Designing a minibinder for a chitin-binding type-2 domain

This site asks a binder to cover exposed aromatic rings and prolines while accommodating the polar groups among them. The target is a chitin-binding type-2 domain-containing protein from Neoptera, and the binder is a helical protein of 78 residues. All structures and binding outcomes here come from computation, not measurement.

Target sequence: MNSFIALFAIISCGVAQNFKCPEKNGFYPDLVQCDLYYHCVNGEAEEKLCPDGLLFDDGNPSHERCDTSVNVDCGDRTELQEPKATKGCPRANGFFRHPDEEVCDKFVNCIDGVPNEMPCPPSLVYDDAASSCTWAVDSVRKCTTTKRDSLDDGFSCPEGEVMGPNGRTLPHPTFAHPDDCQKFYICRNGVTPQHGSCADNQVYNEETFQCDEPENVPGCENWFDEDKKKP

Starting binder: QNIDLSEVEFRLSLEDLEELVEELKKLRDSPNPDDIDAEELQKKFKKYFGENFDWKEFKIYLPFYAKAFEKLLERRLQ

Folding the sequences together gives this model.
């Protein structure tokens, strides 16, 4: 009877032996994990990890760059490190939805685990699917307001969608000002009215939703004549 | 103060929008954003954003502006 003596040598080589450097030198993405990358030096790979919430930008092998998700397309690299959450930050770094689900025009900027509430630029809403402030029409997030504000001259945004020249709904429709060819109203997200004005020597064209030459806008052809202002 | 993107949308031709998207990508990718000449950028970007453009305020939101204008360009190209 033969005794099997099996010596299992546990060889703890660096896990980097699973990664083959595409070039001798550079920074290369992991195939599966978006915040994992490799620093290759003379063909030898060293595994590197972005700070939690940042992603490896594989756009230039000469640059070691971890960046926010708005700037990095992970593509097929769908895995991430374990989150290092804190109070107010789902990950140590990044952009996150405001904790009040009804607040769509603000977001939280986490920096090293510290939450900072910030407003989106006007006319934009935060969409966590895009990790960005974006146009409401492009967002999968449904953000509505029930209040229709009025401007100081009594203008309020009409209900309903406005169709643009490309056959697409305008996210921020505009309307001609009744008394001034150079002015118009903007309805942010269809509901929040705002004053707008064309540049010098231009007037608003309500048929194109753009500022235009006076000669192209019926009733405004002479708007800039010194002695022929609207009544 | 803050740029209202809905107002800017009406002033931009397709060519201006393409130029703006490329400029915003360059600025986002700049390794030293604090070394950028703010006066030069303010002159350059008045064309797109008007007299009240402020680079320091704009820089805070640069990734969002870049993404928003990229989406706008995509819509116009359809």
């Amino acid at each position: 009877m033969n005794s099997f003596i099996a010596l299992f040598a546990i060889i703890s080589c660096g896990v980097a032996q699973n990664f083959k450097c595409p070039e001798k030198n550079g920074f290369y993405p992991d195939l599966v994990q978006c915040d994992l990358y490799y620093h290759c030096v003379n063909g030898e790979a060293e595994e590197k990890l972005c700070p939690d919430g940042l992603l490896f930008d594989d756009g230039n092998p000469s640059h070691e760059r971890c960046d926010t998700s708005v700037n990095v397309d992970c593509g097929d690299r769908t895995e991430l490190q374990e989150p290092k959450a804190t109070k107010g930050c789902p990950r140590a770094n990044g952009f996150f939805r405001h904790p009040d689900e009804e607040v769509c025009d603000k977001f939280v900027n986490c920096i090293d685990g510290v939450p900072n509430e910030m407003p989106c630029p006007p006319s934009l809403v935060y969409d966590d699917a895009a990790s960005s402030c974006t146009w409401a029409v492009d967002s999968v997030r449904k953000c509505t307001t029930t209040k229709r504000d009025s401007l100081d001259d009594g203008f309020s945004c009409p209900e309903g969608e406005v169709m643009g020249p490309n056959g697409r709904t305008l996210p921020h429709p505009t309307f001609a000002h009744p008394d001034d060819c150079q002015k118009f109203y903007i309805c942010r997200n269809g509901v929040t009215p705002q004053h707008g004005s064309c540049a010098d020597n231009q007037v608003y064209n309500e048929e194109t939703f753009q500022c235009d030459e006076p000669e192209n806008v019926p009733g405004c052809e002479n708007w800039f004549d010194e002695d022929k202002k609207k009544p | 103060q803050n740029i209202d993107l809905s107002e800017v949308e009406f002033r931009l031709s397709l060519e201006d929008l393409e130029e703006l998207v490329e400029e915003l990508k360059k600025l986002r990718d700049s390794p030293n954003p604090d070394d950028i000449d703010a006066e030069e950028l303010q002159k350059k970007f008045k064309k797109y954003f008007g007299e009240n453009f402020d680079w320091k305020e704009f820089k805070i939101y640069l990734p969002f502006y870049a993404k928003a204008f990229e989406k706008l360009l995509e819509r116009r190209l359809q």

Each mutant is compared with its parent, the best design up to that point.

Mutant 1. The binder bearing methionine in place of Asn2 is predicted to stick to the target better than the parent. In the binder's N-terminal loop, asparagine touches only target Pro122, whereas methionine lies along Pro119, Cys120, Pro121 and Pro122. A flexible, nonpolar chain probably suits this proline-rich stretch better than a short amide. The change is carried forward.

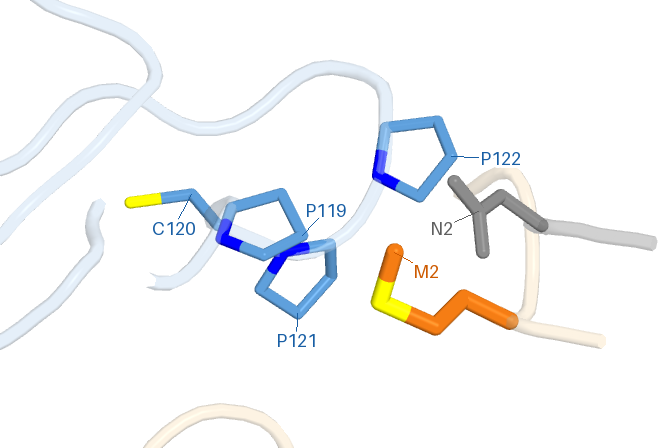
Methionine in place of Asn2 beside target Pro119 to Pro122, with the old side chain gray, the new one orange and target residues blue. Throughout, dashed lines are the polar contacts of just the one model drawn; only those that persist from model to model count as bonds in the text.

Mutant 2. With phenylalanine in place of Tyr61 and lysine in place of Pro63, the complex is expected to form far less readily. Both sit in helix 4. Tyrosine contacts target Phe107, Met118 and Pro121 and hydrogen-bonds to the Pro119 backbone; phenylalanine keeps only Pro121. Lysine retains proline's contact with target Val70 and adds Asn71 and a salt bridge to Asp67, yet binder Phe64 loses Val70. Either change could be responsible, and both are dropped.

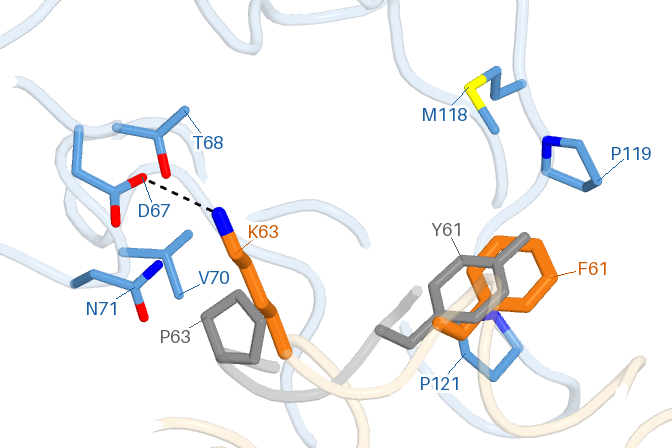
Phenylalanine in place of Tyr61 and lysine in place of Pro63, with target Asp67, Val70, Met118, Pro119 and Pro121.

Mutant 3. The binder with alanine in place of Ser6 and lysine in place of Arg28 roughly matches the parent in predicted binding. In helix 1, alanine gives up serine's hydrogen bonds to target Ser123 but still touches His172. In helix 2, lysine reproduces arginine's contacts with target Arg65 and Asn71. The serine's bonds appear dispensable, perhaps because water can replace them. The parent stays.

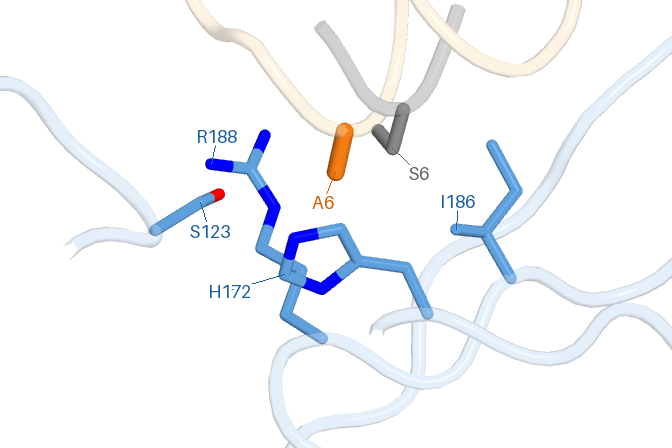
Alanine in place of Ser6, with target Ser123 and His172.

Mutant 4. Histidine in place of Leu5 and glutamine in place of Tyr65 have little effect on modelled target engagement. Histidine rests against target Leu124 and Trp135 as leucine does, and adds a backbone hydrogen bond to Pro122. Glutamine only grazes target Pro121, which tyrosine covers. Gain and loss may cancel, and neither change is kept.

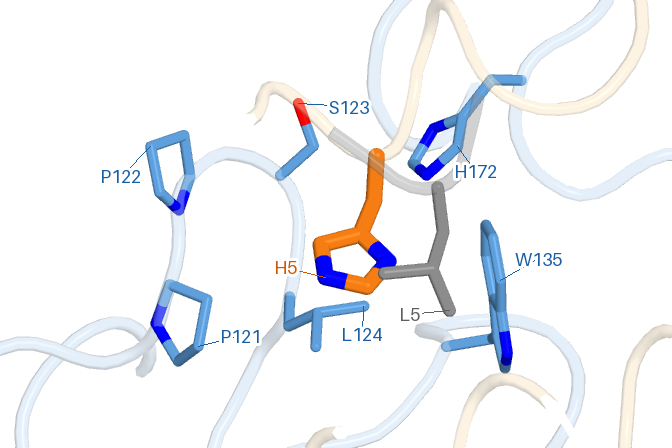
Histidine in place of Leu5, with target Pro122, Leu124 and Trp135.

Mutant 5. With isoleucine in place of Arg28 and leucine in place of Pro63, predicted recognition of the target is intact. Isoleucine largely withdraws from target Arg65 and Asn71, while leucine touches both Val70 and Asn71. Position 63 thus seems not to require proline. The parent stands.

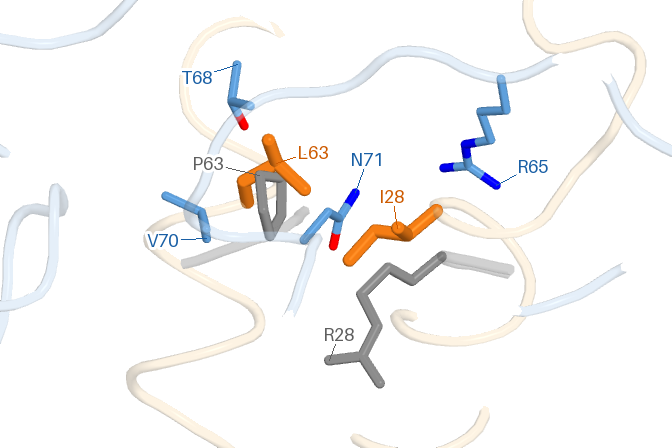
Leucine in place of Pro63 and isoleucine in place of Arg28, with target Arg65, Val70 and Asn71.

Mutant 6. The binder bearing leucine in place of both Ser6 and Tyr61, and valine in place of Leu72, is predicted to stick about as well as the parent. Leu6 trades hydrogen bonds for packing against target Ser123, Trp135, His172, Ile186 and Arg188, and Val72 closes on Trp135. Leu61 keeps target Phe107 and Pro121 but loses Met118 and the bond to Pro119. Losing that bond is therefore not always costly, though the added packing may compensate. None is retained.

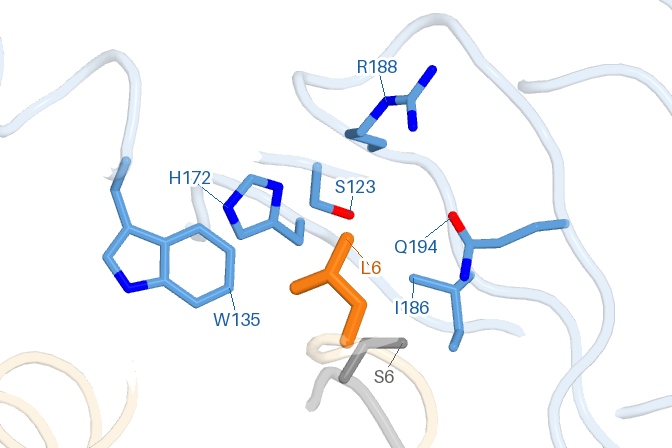
Leucine in place of Ser6, with target Ser123, Trp135, His172, Ile186 and Arg188.

Mutant 7. Given lysine in place of Arg28 and isoleucine in place of Pro31, the complex is expected to form about as readily. Lysine here loses the bond to target Arg65 and only brushes Asn71. In the adjoining binder loop, isoleucine exchanges proline's packing on target His63 for a backbone hydrogen bond. These contacts seem to matter little, and the parent remains.

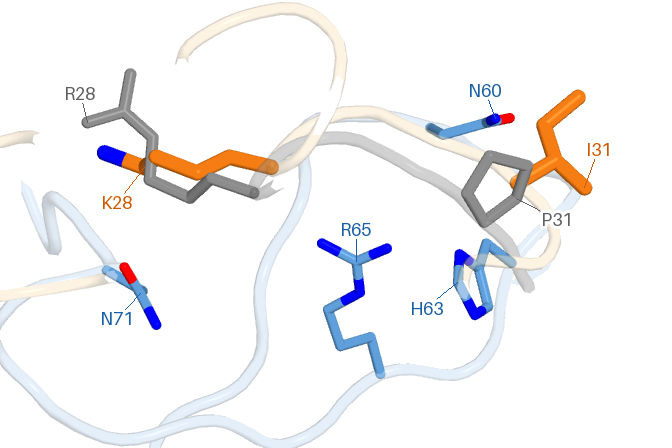
Isoleucine in place of Pro31 and lysine in place of Arg28, with target His63, Arg65 and Asn71.

Mutant 8. The binder with asparagine in place of Pro33 is on a par with the parent in predicted binding. Neither residue makes lasting contact with the target from this loop, which probably explains the indifference. The change is not adopted.

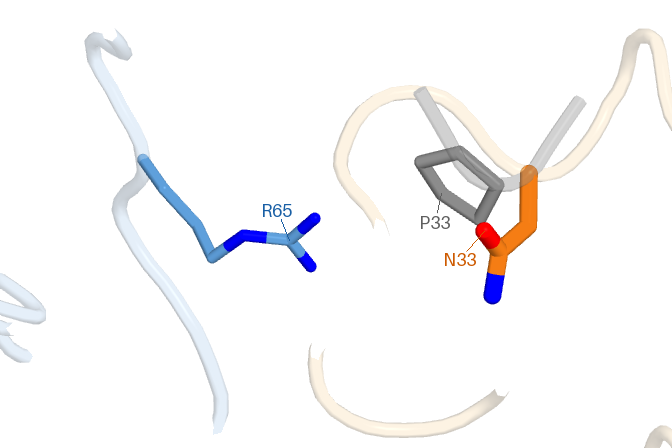
Asparagine in place of Pro33, with target Arg65.

Mutant 9. Alanine in place of Ser6 and phenylalanine in place of Ile60 improve modelled engagement. Alanine again gives up the bonds to target Ser123 and keeps His172. In helix 4, isoleucine hardly reaches target Met118, but phenylalanine packs against Phe95, Phe107, Asn109 and Met118. A ring filling this aromatic patch is the likelier cause, since Ala6 brings no gain in mutant 3, though Phe60 is not tested alone. Both go forward, and binder Arg28 loses its contacts in this new parent.

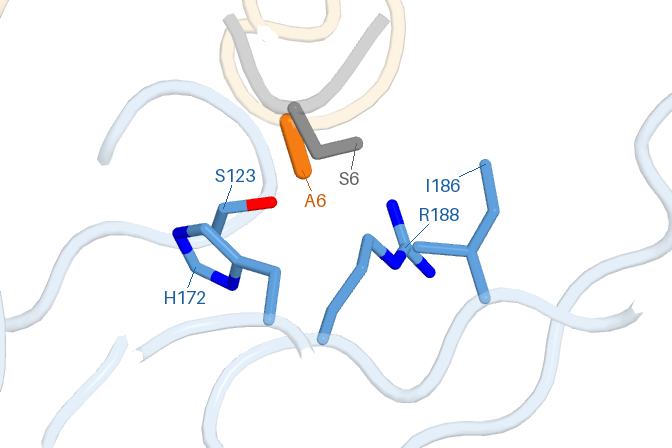
Alanine in place of Ser6, with target Ser123, His172, Ile186 and Arg188.

Mutant 10. With lysine in place of Arg28, predicted recognition is essentially unchanged. Neither side chain holds steadily to the target, and the swap preserves the positive charge. Arginine stays.

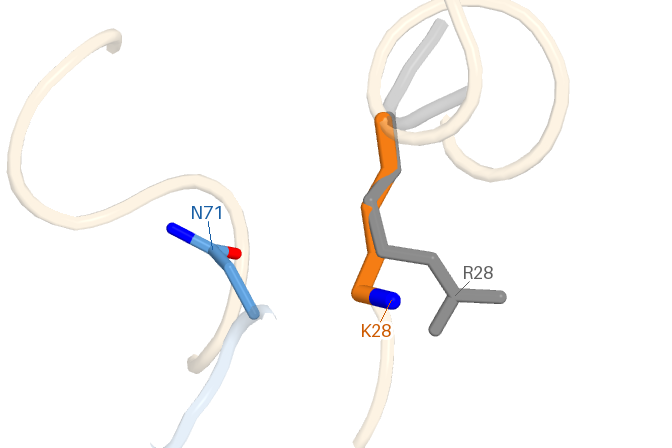
Lysine in place of Arg28, with target Asn71.

Mutant 11. The binder bearing proline in place of Leu5 and asparagine in place of Pro33 is predicted to stick better than the parent. Proline keeps leucine's contacts with target Leu124 and Trp135, while position 33 remains off the interface. Nearby, binder Ala6 reaches Trp135, and Asp4 and Glu7 gain hydrogen bonds to target Ser123 and the Ser197 backbone. Asn33 alone is neutral in an earlier parent, which points to proline, perhaps through stiffening the start of helix 1. Both are carried forward.

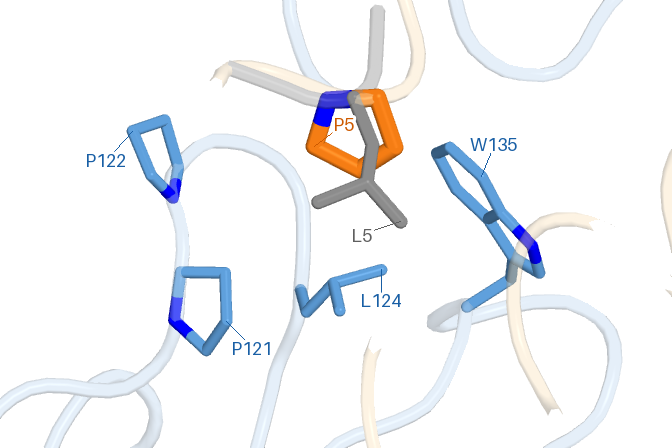
Proline in place of Leu5, with target Leu124 and Trp135.

Mutant 12. With glutamate in place of Asp35 and isoleucine in place of Lys67, the complex should form about as readily, by prediction. Loop position 35 has no stable target contact with either acid. In helix 4, lysine and isoleucine both merely skim target Val70 and Ser132, so the added hydrophobic surface probably finds little to cover. Neither is kept.

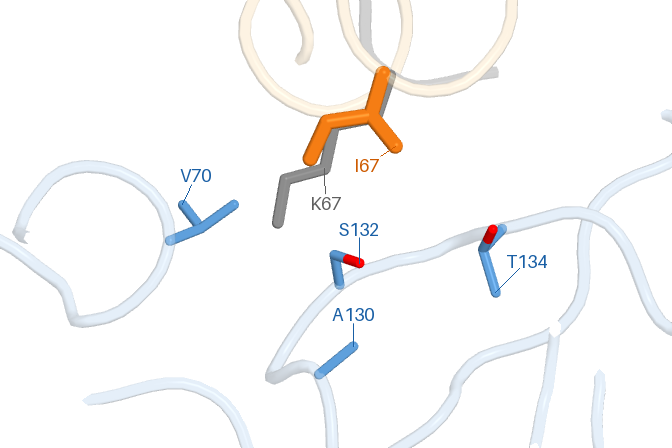
Isoleucine in place of Lys67, with target Val70, Ala130, Ser132 and Thr134.

Mutant 13. The binder with alanine in place of Leu27 and leucine in place of Ser30 about equals the parent in predicted binding. Position 27 in helix 2 stays clear of the target, and Leu30 in the following loop only brushes target Arg65. Binder Lys71 loses target Trp135 and Asp138 without evident cost. The parent stays.

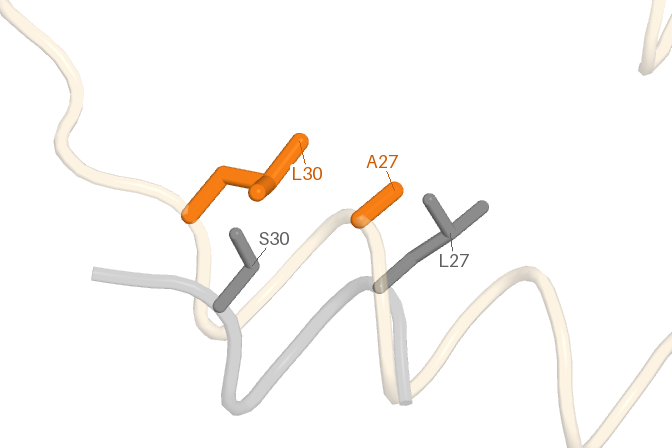
Leucine in place of Ser30 and alanine in place of Leu27, with no target residue near enough to draw.

Mutant 14. Lysine in place of Arg28, now in the current parent, leaves modelled engagement comparable. Again neither residue has a steady target partner. Binder Glu7, Phe10 and Arg11 lose contacts with target Ser197, Cys211 and Cys198 respectively, suggesting that these contribute little. Arginine is retained.

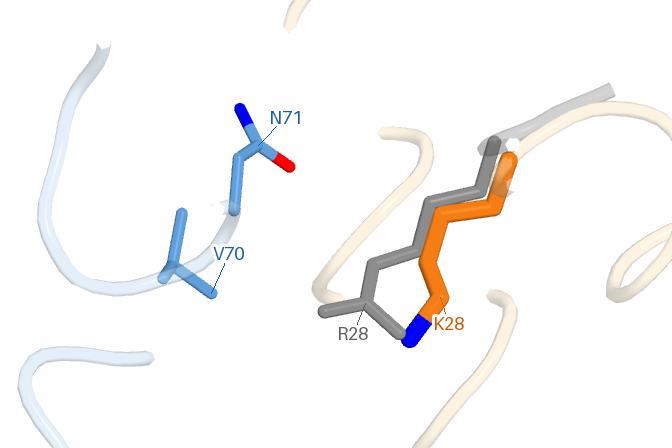
Lysine in place of Arg28, with target Val70 and Asn71.

Mutant 15. With glutamate in place of Asp4, predicted recognition is poorer. The longer acid keeps aspartate's contacts with target Pro122 and Ser123, and adds a hydrogen bond to Gln194 and a salt bridge to Arg188. However, binder Met2 loses target Pro121 and Pro122, and Ala6 loses Trp135. Reaching the new polar partners may pull the N-terminal loop away from more valuable packing. Aspartate stays.

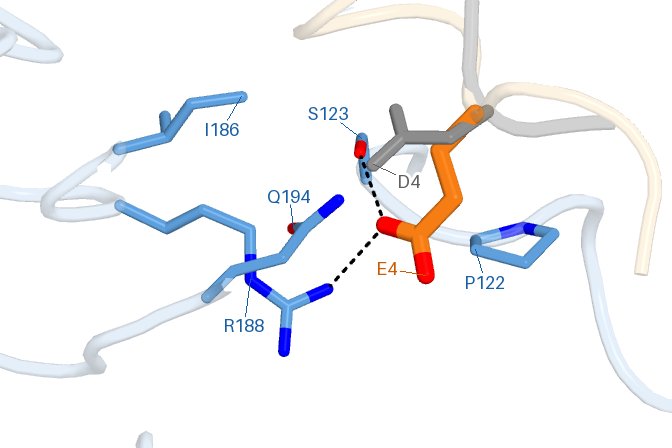
Glutamate in place of Asp4, with target Pro122, Ser123, Arg188 and Gln194.

Mutant 16. The binder bearing leucine in place of Phe10, lysine in place of Asp29 and isoleucine in place of Lys67 is predicted to stick better than the parent. In helix 1, phenylalanine contacts target Thr174, Phe184, Ile186 and Phe209 and makes a backbone bond to Cys211; leucine keeps only Thr174. Lys29 grazes target Arg65, which aspartate does not steadily touch, and Ile67 remains marginal. The contacts do not explain the gain, and no single change can be credited. All are kept.

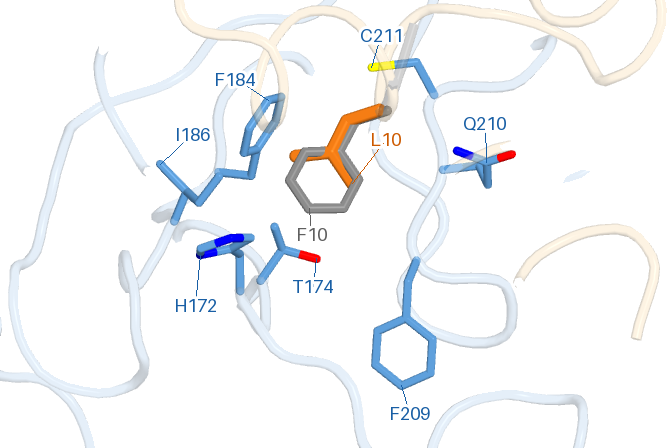
Leucine in place of Phe10, with target Thr174, Phe184, Ile186, Phe209 and Cys211.

Mutant 16 is the best design overall, with a confidently modelled interface and far better predicted binding than the starting binder. It carries Met2, Pro5, Ala6, Leu10, Lys29, Asn33, Phe60 and Ile67.

Final binder: QMIDPAEVELRLSLEDLEELVEELKKLRKSPNNDDIDAEELQKKFKKYFGENFDWKEFKFYLPFYAIAFEKLLERRLQ

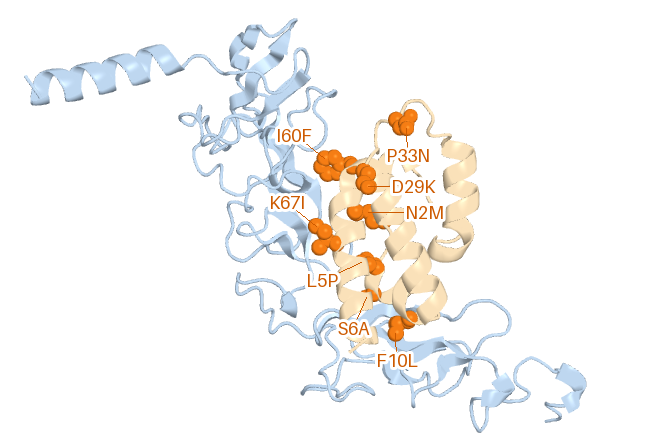
The final complex, with the target pale blue, the binder pale orange and side chains that differ from the start as orange spheres.

The predictions favor nonpolar cover for the target's rings. In helix 4, that means aromatic binder residues at 60, 61 and 64, against target Phe95, Phe107, Met118 and Pro121. Binder Ala68, Lys71 and Leu72 pack against target Trp135, and Arg75 pairs with Asp138, though Ala68, Lys71 and Arg75 are never varied, and neither is Phe64. At the N-terminus, the predictions favor methionine at 2 along the target's prolines, the short aspartate at 4, and proline at 5 against target Leu124 and Trp135. Alanine suffices at 6 and leucine at 10, while positions 27, 28, 30, 31, 33 and 35 appear tolerant. The changes to avoid are glutamate at 4 and the combination of phenylalanine at 61 with lysine at 63: each adds a salt bridge, loses packing elsewhere and weakens predicted binding.